Side-chain substitutions in a nanobody against a Flammeovirga T9SS sorting domain protein

The starting design was a 120-residue nanobody (VHH), modelled with its CDR2 and CDR3 against strands of a T9SS type A sorting domain-containing protein from Flammeovirga. All structures and binding changes here were computed, not measured.

Target sequence, possibly one domain of the protein: MLLEKLTLSAPKWELINWKLYPTLVTDITTIFPPNKNDKYLIEIWDLGNLKQFFSEFSEGETILDTSKWVKGTYRIDITFKEQRHSYKVLKTT

Starting nanobody: QVQLQESGGGLVQPGGSLRLSCAASGSSVTNYDMGWYRQDPGKGRELVALIFRSGSTEYAGSVKGRFTISRDNAKNTVYLEMSSLKPEDTAVYYCNARPKDLSPGGDQFWGQGTQVTVSS

Computed backbone of the complex, before any changes:
């Protein structure tokens, strides 16, 4: 049964309808904001080296080229209207 | 691809104003998200302002309310109007054209930069 009411531990309201797909990546992954005019900050961390290597604003759907990423685990942070949500992404090849 | 040429930099006193221009050739500015970045010697490059293809804008917090980015599609030119300039705004300013596909270390197009110095 899905949650039918707001809880204090629920994700922030603005980020519920955001998608990042796929999270098992080879060449690309795509960020899908709920609205085509949504503006947001993308920050990408290489968790193997504990290093941020990407920080850019974007608007609407964003294709991230992962083809040159070293195999490993990454965190992609999306900040929209001062609310941050993180996605764990695995570069498999 | 697009070539970018910045102009309008110079020496200005604190509180002063400057207008930077970025003339594009080889492609239309409307094909890119356009931006201004700045860099101090020995530091990384930081975003100053973006104008997206849609015409919407984003600013670094340190310049919000003082700087305005705009685009003139007929002249294929992007501007940065800078007012209330502070010594910490001293940097080389670069115009940037960013393609739709974002790639860390990927293809973005840069001008050669224009120096802005804010000093009494």
């Amino acid at each position: 049964m899905l949650l039918e009411k707001l809880t204090l531990s629920a994700p922030k309201w603005e980020l519920i309808n955001w998608k990042l797909y796929p999270t098992l990546v080879t060449d690309i992954t795509t960020i899908f904001p709920p609205n085509k005019n949504d503006k947001y900050l993308i920050e990408i961390w290489d968790l193997g080296n504990l290093k941020q290597f990407f920080s850019e604003f974007s608007e609407g759907e964003t294709i991230l080229d992962t083809s040159k990423w070293v195999k490993g685990t990454y965190r992609i942070d999306i900040t929209f209207k001062e609310q941050r949500h993180s996605y764990k992404v695995l570069k498999t090849t | 691809q697009v070539q970018l040429q910045e102009s309008g930099g110079g020496l200005v006193q604190p509180g002063g104003s400057l207008r930077l221009s970025c003339a594009a050739s080889g492609s239309s500015v409307t094909n890119y998200d356009m931006g201004w970045y700045r860099q101090d010697p020995g530091k990384g490059r930081e975003l100053v302002a973006l104008i997206f293809r849609s015409g919407s804008t984003e600013y670094a917090g340190s310049v919000k309310g003082r700087f305005t980015i705009s685009r003139d599609n007929a002249k294929n030119t992007v501007y940065l109007e800078m007012s209330s300039l502070k010594p910490e705004d001293t940097a080389v300013y670069y115009c940037n054209a960013r393609p739709k596909d974002l790639s860390p270390g990927g293809d973005q197009f840069w001008g050669q930069g224009t120096q802005v110095t804010v000093s009494s």

Numbering is sequential along each chain, not by an antibody scheme. In CDR2, Phe52 lay against target Lys39, Phe57, Ser58 and Glu59. Binder Ser54 and Ser56 hydrogen-bonded to that glutamate, while binder Thr57 and Glu58 held the lysine through a backbone hydrogen bond and a salt bridge. Binder Leu47 and Leu50 touched target Phe57, and binder Tyr37 and Arg98 engaged target Glu56. Further along CDR3, Leu102 paired its backbone with target Ile63 and Asp65, and Pro104 rested on target Phe53 and Phe54.

1. For the Phe52Lys mutant, predicted affinity fell far below that of the starting design. The CDR2 ring had packed against target Lys39, Phe57, Ser58 and Glu59, and with lysine there the nanobody could not be placed reliably. Losing a broad nonpolar face while adding positive charge near target Lys39 probably outweighed any attraction to target Glu59.

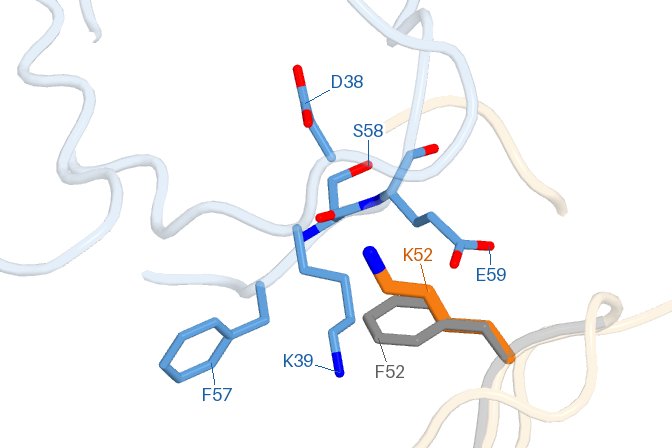
Phe52Lys overlaid on the earlier pose, with the old side chain gray, the new one orange, and target Asp38, Lys39, Phe57, Ser58 and Glu59 blue. Here and below, any dashes link polar atoms that lie close in one sampled model; the text counts only contacts that most of the models share.

2. In the Gly105Leu mutant, predicted recognition of the target was greatly improved over the starting design. This CDR3 glycine had made no consistent contact, whereas leucine reached target Phe53, Lys68 and Trp69, plausibly covering the aromatic rings and the lysine's hydrocarbon stem. Binder Leu102 also gained packing on target Leu64, and binder Ser56 and Ser103 gained hydrogen bonds to target Lys39 and Asp65, respectively. This became the running best.

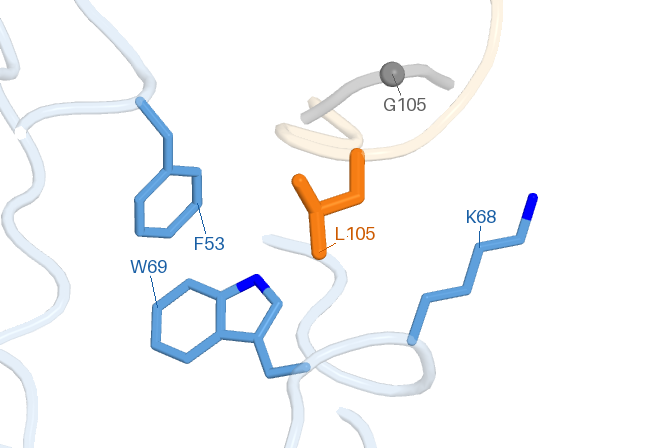
Gly105Leu with target Phe53, Lys68 and Trp69.

3. The next substitution was Phe52Ser, and the binder's modelled hold was much looser than the running best's. No dependable binding arrangement emerged. Serine adds no charge, which suggested that losing the ring's packing around target Lys39 and Phe57 was damaging in itself.

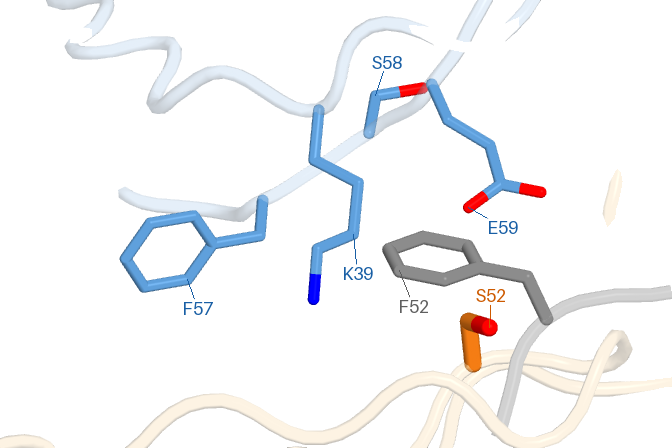
Phe52Ser with target Lys39, Phe57, Ser58 and Glu59.

4. The Pro104Ile mutant was predicted to associate far less readily than the running best. Proline had sat on target Ile44, Phe53 and Phe54, while isoleucine met Phe54, Thr62 and Leu64. Binder Leu102 lost its packing on target Phe54 and Thr62 and its backbone hydrogen bond to target Ile63. Proline restricts the backbone, so replacing it may have let CDR3 shift at its neighbour's expense.

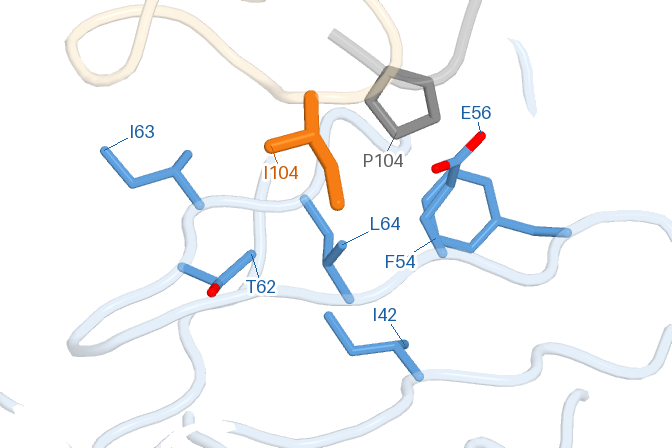
Pro104Ile, with the old binder overlaid on the new pose, near target Phe54, Thr62, Ile63 and Leu64.

5. With Leu50Phe in place, the binder was predicted to underperform the running best by a wide margin. This CDR2 leucine had only grazed target Phe57, and the mutant had no trustworthy placement. A light contact need not mean spare room, and the rigid ring may have crowded the interface.

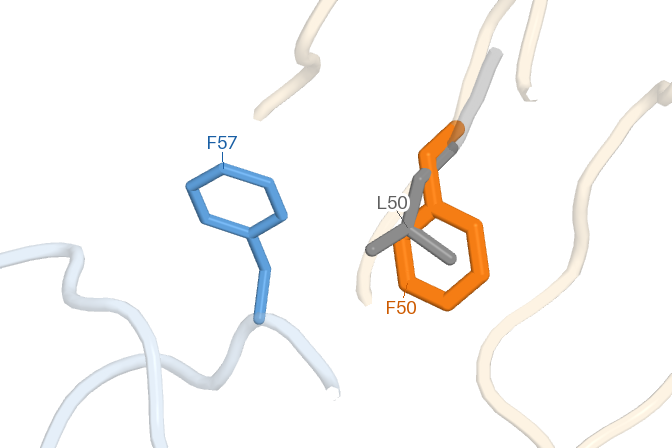
Leu50Phe with target Phe57.

6. Per the model, binding after Pro104Trp moved sharply downward from the running best. Tryptophan kept target Phe54 but gave up Ile44 and Phe53. Binder Leu102 lost its packing on target Leu64 and its backbone bond to Asp65, although binder Tyr37 gained packing on target Glu56. The bulky indole seemed to unsettle the loop's fit along the strand.

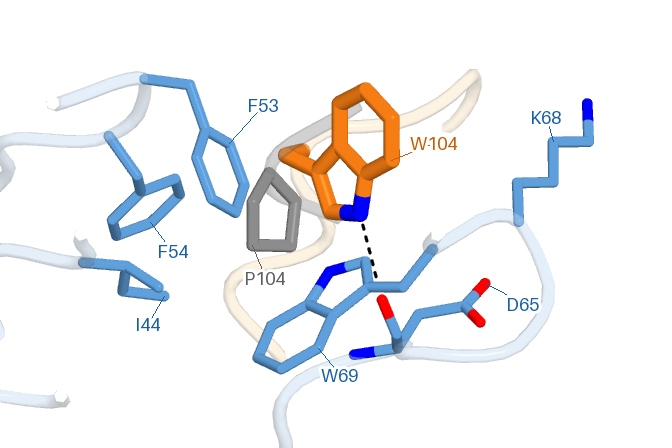
Pro104Trp with target Ile44, Phe53, Phe54 and Asp65.

7. For the Leu102Trp mutant, computed affinity fell steeply relative to the running best. Leucine had packed on target Phe54, Thr62 and Leu64 while pairing with the backbone of Ile63 and Asp65. Tryptophan exchanged target Leu64 for Glu56 and lost that pairing. Binder Ser103 also lost its hydrogen bond to target Asp65, while binder Tyr37 gained packing on target Glu56. The larger side chain probably held the backbones apart.

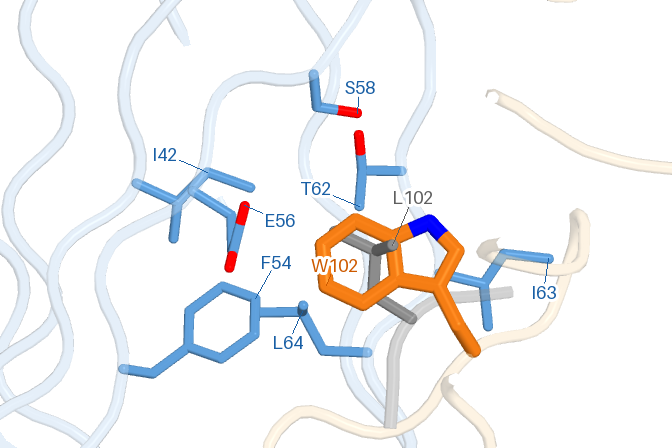
Leu102Trp with target Phe54, Glu56, Thr62, Ile63 and Leu64.

8. In the Leu105Lys mutant, predicted recognition was poorer than in the running best. Lysine still lay against target Phe53, Lys68 and Trp69, so the contacts alone did not explain the drop. Its hydrocarbon stem can partly imitate leucine, but a charged tip may be costly on a largely nonpolar patch beside another lysine.

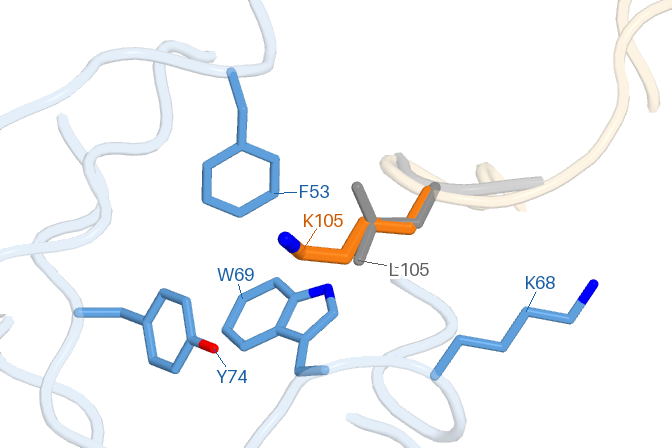
Leu105Lys with target Phe53, Lys68, Trp69 and Tyr74.

9. Leu102Tyr, Leu105Asp and Gln108His came together, and the computed hold was far looser than the running best's. The complex could not be modelled with confidence. Both leucines had covered hydrophobic target residues, whereas binder Gln108 had only brushed target Glu56. Extra bulk at 102 and a carboxylate at 105 were plausible causes, but their effects could not be separated.

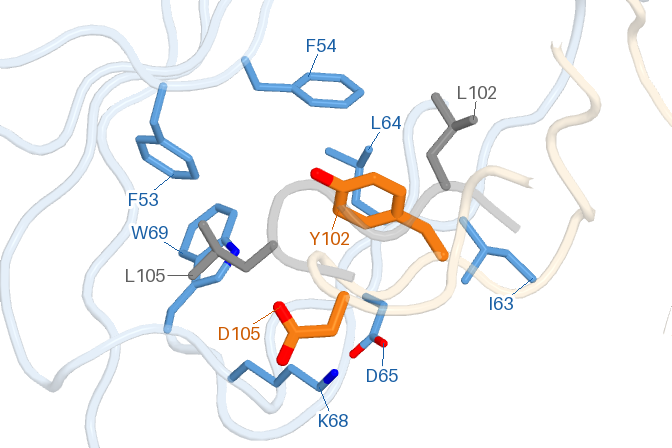
Leu102Tyr and Leu105Asp overlaid on the earlier pose, with target Phe53, Phe54, Leu64, Lys68 and Trp69.

10. The Pro104Tyr mutant was expected to associate much less readily than the running best. In place of proline's seat on target Ile44, Phe53 and Phe54, tyrosine only skimmed Phe54 and Asp65. Binder Leu102 lost target Leu64 and its backbone bond to Asp65, and binder Leu105 came away from target Phe53. The disturbance again spread to neighbours, consistent with proline shaping the loop.

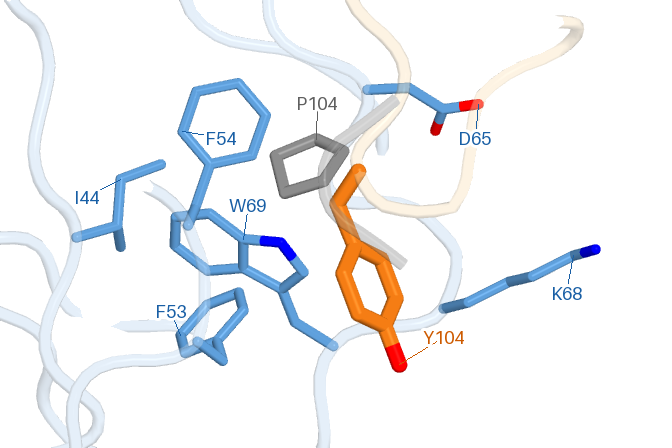
Pro104Tyr with target Ile44, Phe53, Phe54 and Asp65.

11. With Phe52Tyr, Ser56Asp and Ser103Val in place, the modelled binder fell well short of the running best. Its position on the target was uncertain. The substitutions added a hydroxyl to a well-packed ring, put an acid near target Glu59, and removed the serine that had hydrogen-bonded to target Asp65. Any of these could have contributed.

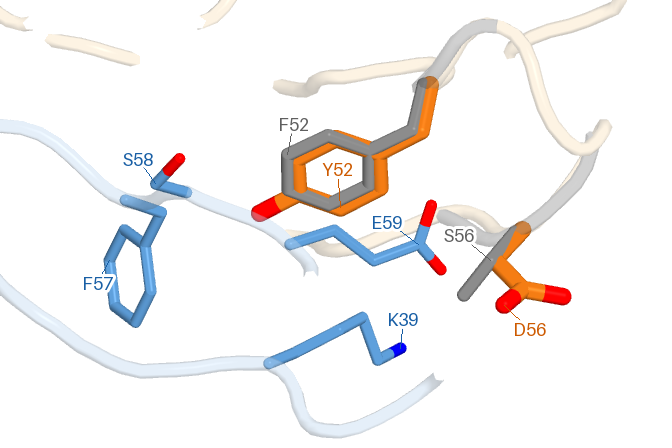
Phe52Tyr and Ser56Asp overlaid on the earlier pose, with target Lys39, Phe57, Ser58 and Glu59.

12. Predicted binding after Phe52Leu moved a long way down from the running best. No convincing complex was found, even though leucine kept the position nonpolar. Taken with the lysine and serine mutants, this suggested that the surface around target Lys39 and Phe57 needed the flat shape and reach of phenylalanine.

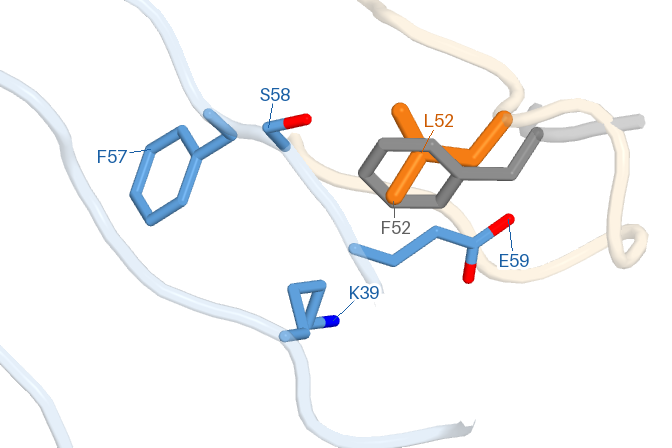
Phe52Leu with target Lys39, Phe57, Ser58 and Glu59.

13. For the mutant combining Ser56Tyr, Leu102Ile and Pro104Thr, predicted affinity dropped far below the running best's. The original residues had hydrogen-bonded to target Lys39 and packed around target Phe54, but the new structure was too uncertain to read. Losing proline fitted the earlier results at 104, though no single substitution could be blamed.

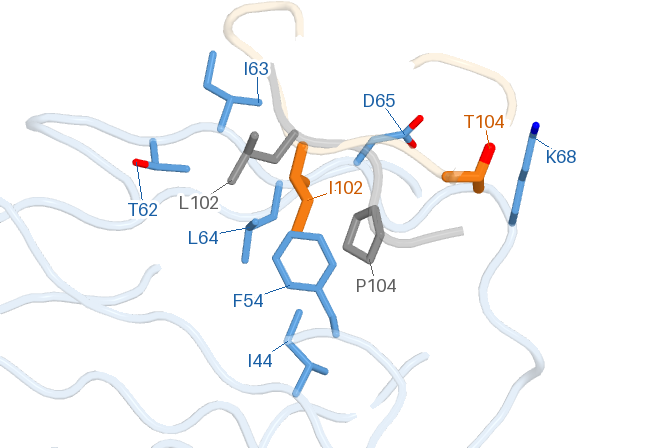
Leu102Ile and Pro104Thr overlaid on the earlier pose, with target Ile44, Phe54, Thr62, Leu64 and Asp65.

14. In the mutant carrying Ser54Tyr, Ser56Glu and Gln108Lys, computed recognition was much poorer than in the running best. Tyrosine kept only a glancing contact with target Glu59, where serine had made a hydrogen bond. Position 56 lost its bond to target Lys39 and brought a negative charge close to target Glu59, while the lysine at 108 found no lasting partner. Repulsion and lost hydrogen bonds may both have mattered.

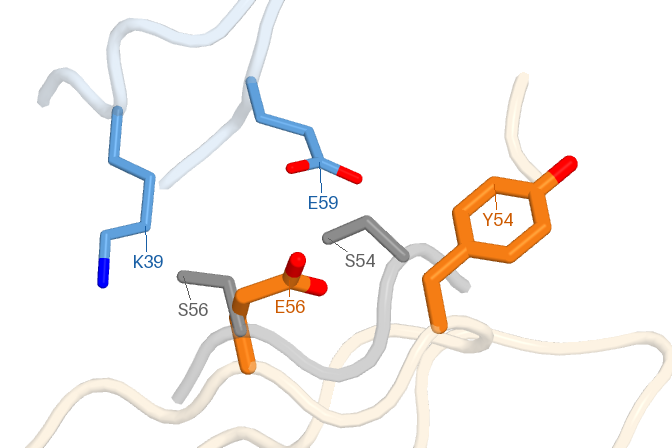
Ser56Glu and Ser54Tyr with target Lys39 and Glu59.

15. The substitution was Leu105Ile, and the predicted hold was looser than the running best's. Isoleucine touched the same target residues, Phe53, Lys68 and Trp69, but binder Ser103 lost its hydrogen bond to target Asp65. Branching closer to the backbone may have nudged the loop or fitted the patch less well.

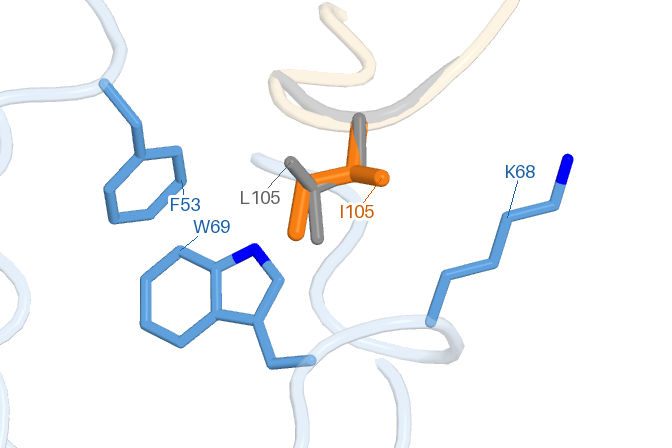
Leu105Ile with target Phe53, Lys68 and Trp69.

16. The Leu102Ile mutant was predicted to associate more readily than the running best. Isoleucine preserved the packing on target Phe54, Thr62 and Leu64 and the backbone pairing with Ile63 and Asp65. Target Glu56 gained a hydrogen bond from binder Gln108 and lost one from binder Tyr37. These contacts did not clearly explain the gain, but beta-branched residues favor extended backbones, which could suit pairing with a strand. The substitution joined Gly105Leu in the running best, suggesting that mutant 13 had suffered from its other changes or their combination.

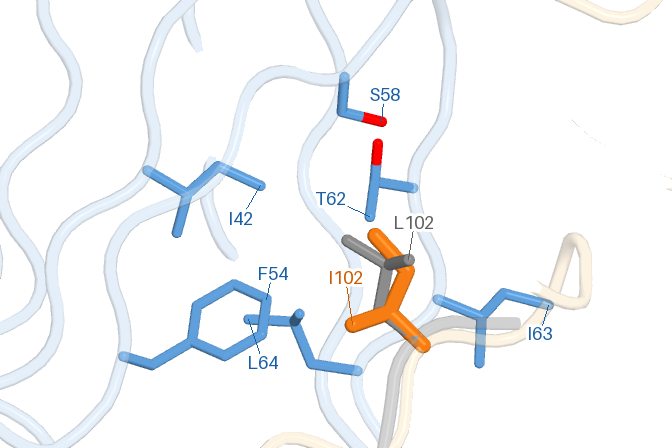
Leu102Ile with target Phe54, Thr62, Ile63 and Leu64.

17. With Asn31Ser, Ser56Gly and Asp101Thr in place, the binder was predicted to outbind the running best. Position 31 in CDR1 had no stable target contact before or after. Glycine at 56 gave up the hydrogen bond to target Lys39 and scarcely reached Glu59. Threonine at 101 kept the packing on target Ile63 and added target Asp65. Removing an acid near that aspartate may have helped, but this was not tested alone. All three substitutions were kept.

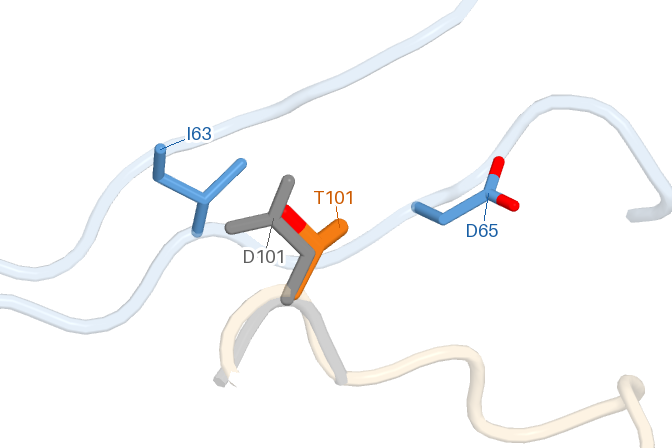
Asp101Thr with target Ile63 and Asp65.

The best design overall was mutant 17, carrying Asn31Ser, Ser56Gly, Asp101Thr, Leu102Ile and Gly105Leu. It was predicted to bind far better than the starting design, with a confidently modelled interface.

Final nanobody: QVQLQESGGGLVQPGGSLRLSCAASGSSVTSYDMGWYRQDPGKGRELVALIFRSGGTEYAGSVKGRFTISRDNAKNTVYLEMSSLKPEDTAVYYCNARPKTISPLGDQFWGQGTQVTVSS

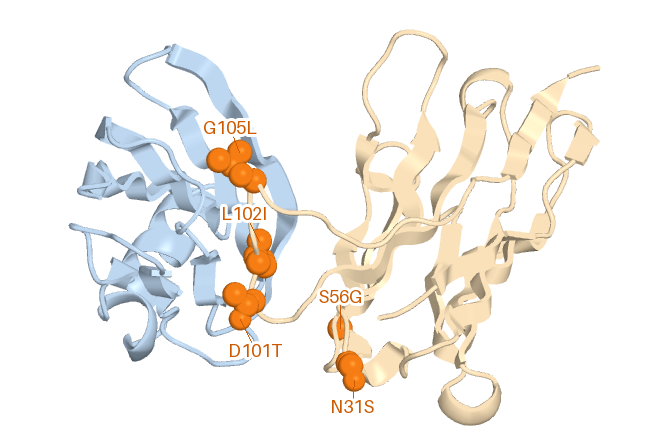
The whole final complex, with the target pale blue, the binder pale orange, and side chains that differ from the start as orange spheres.

For this target, the predictions favored a CDR3 that paired its backbone with target Ile63 and Asp65 and laid moderately sized nonpolar side chains alongside. That meant isoleucine at binder 102 against target Phe54, Thr62 and Leu64, proline at 104 against target Ile44, Phe53 and Phe54, and leucine at 105 against target Phe53, Lys68 and Trp69. In CDR2 they favored phenylalanine at 52 and leucine at 50, both on target Phe57.

Polar contacts surrounded this packing, although none was tested in isolation. Binder Glu58 and Arg98 formed salt bridges with target Lys39 and Glu56, and binder Ser54, Ser103 and Gln108 hydrogen-bonded to target Glu59, Asp65 and Glu56, respectively. Glycine at binder 56 and threonine at 101 were favored only as part of a group.

The predictions argued against replacing binder Phe52 or Pro104, putting large aromatics at 50 or 102, and using lysine or isoleucine in place of leucine at 105. More tentatively, they disfavored an acid at binder 56, near target Glu59. Shape appeared to matter alongside hydrophobicity, since the same leucine-to-isoleucine substitution raised predicted binding at 102 and lowered it at 105.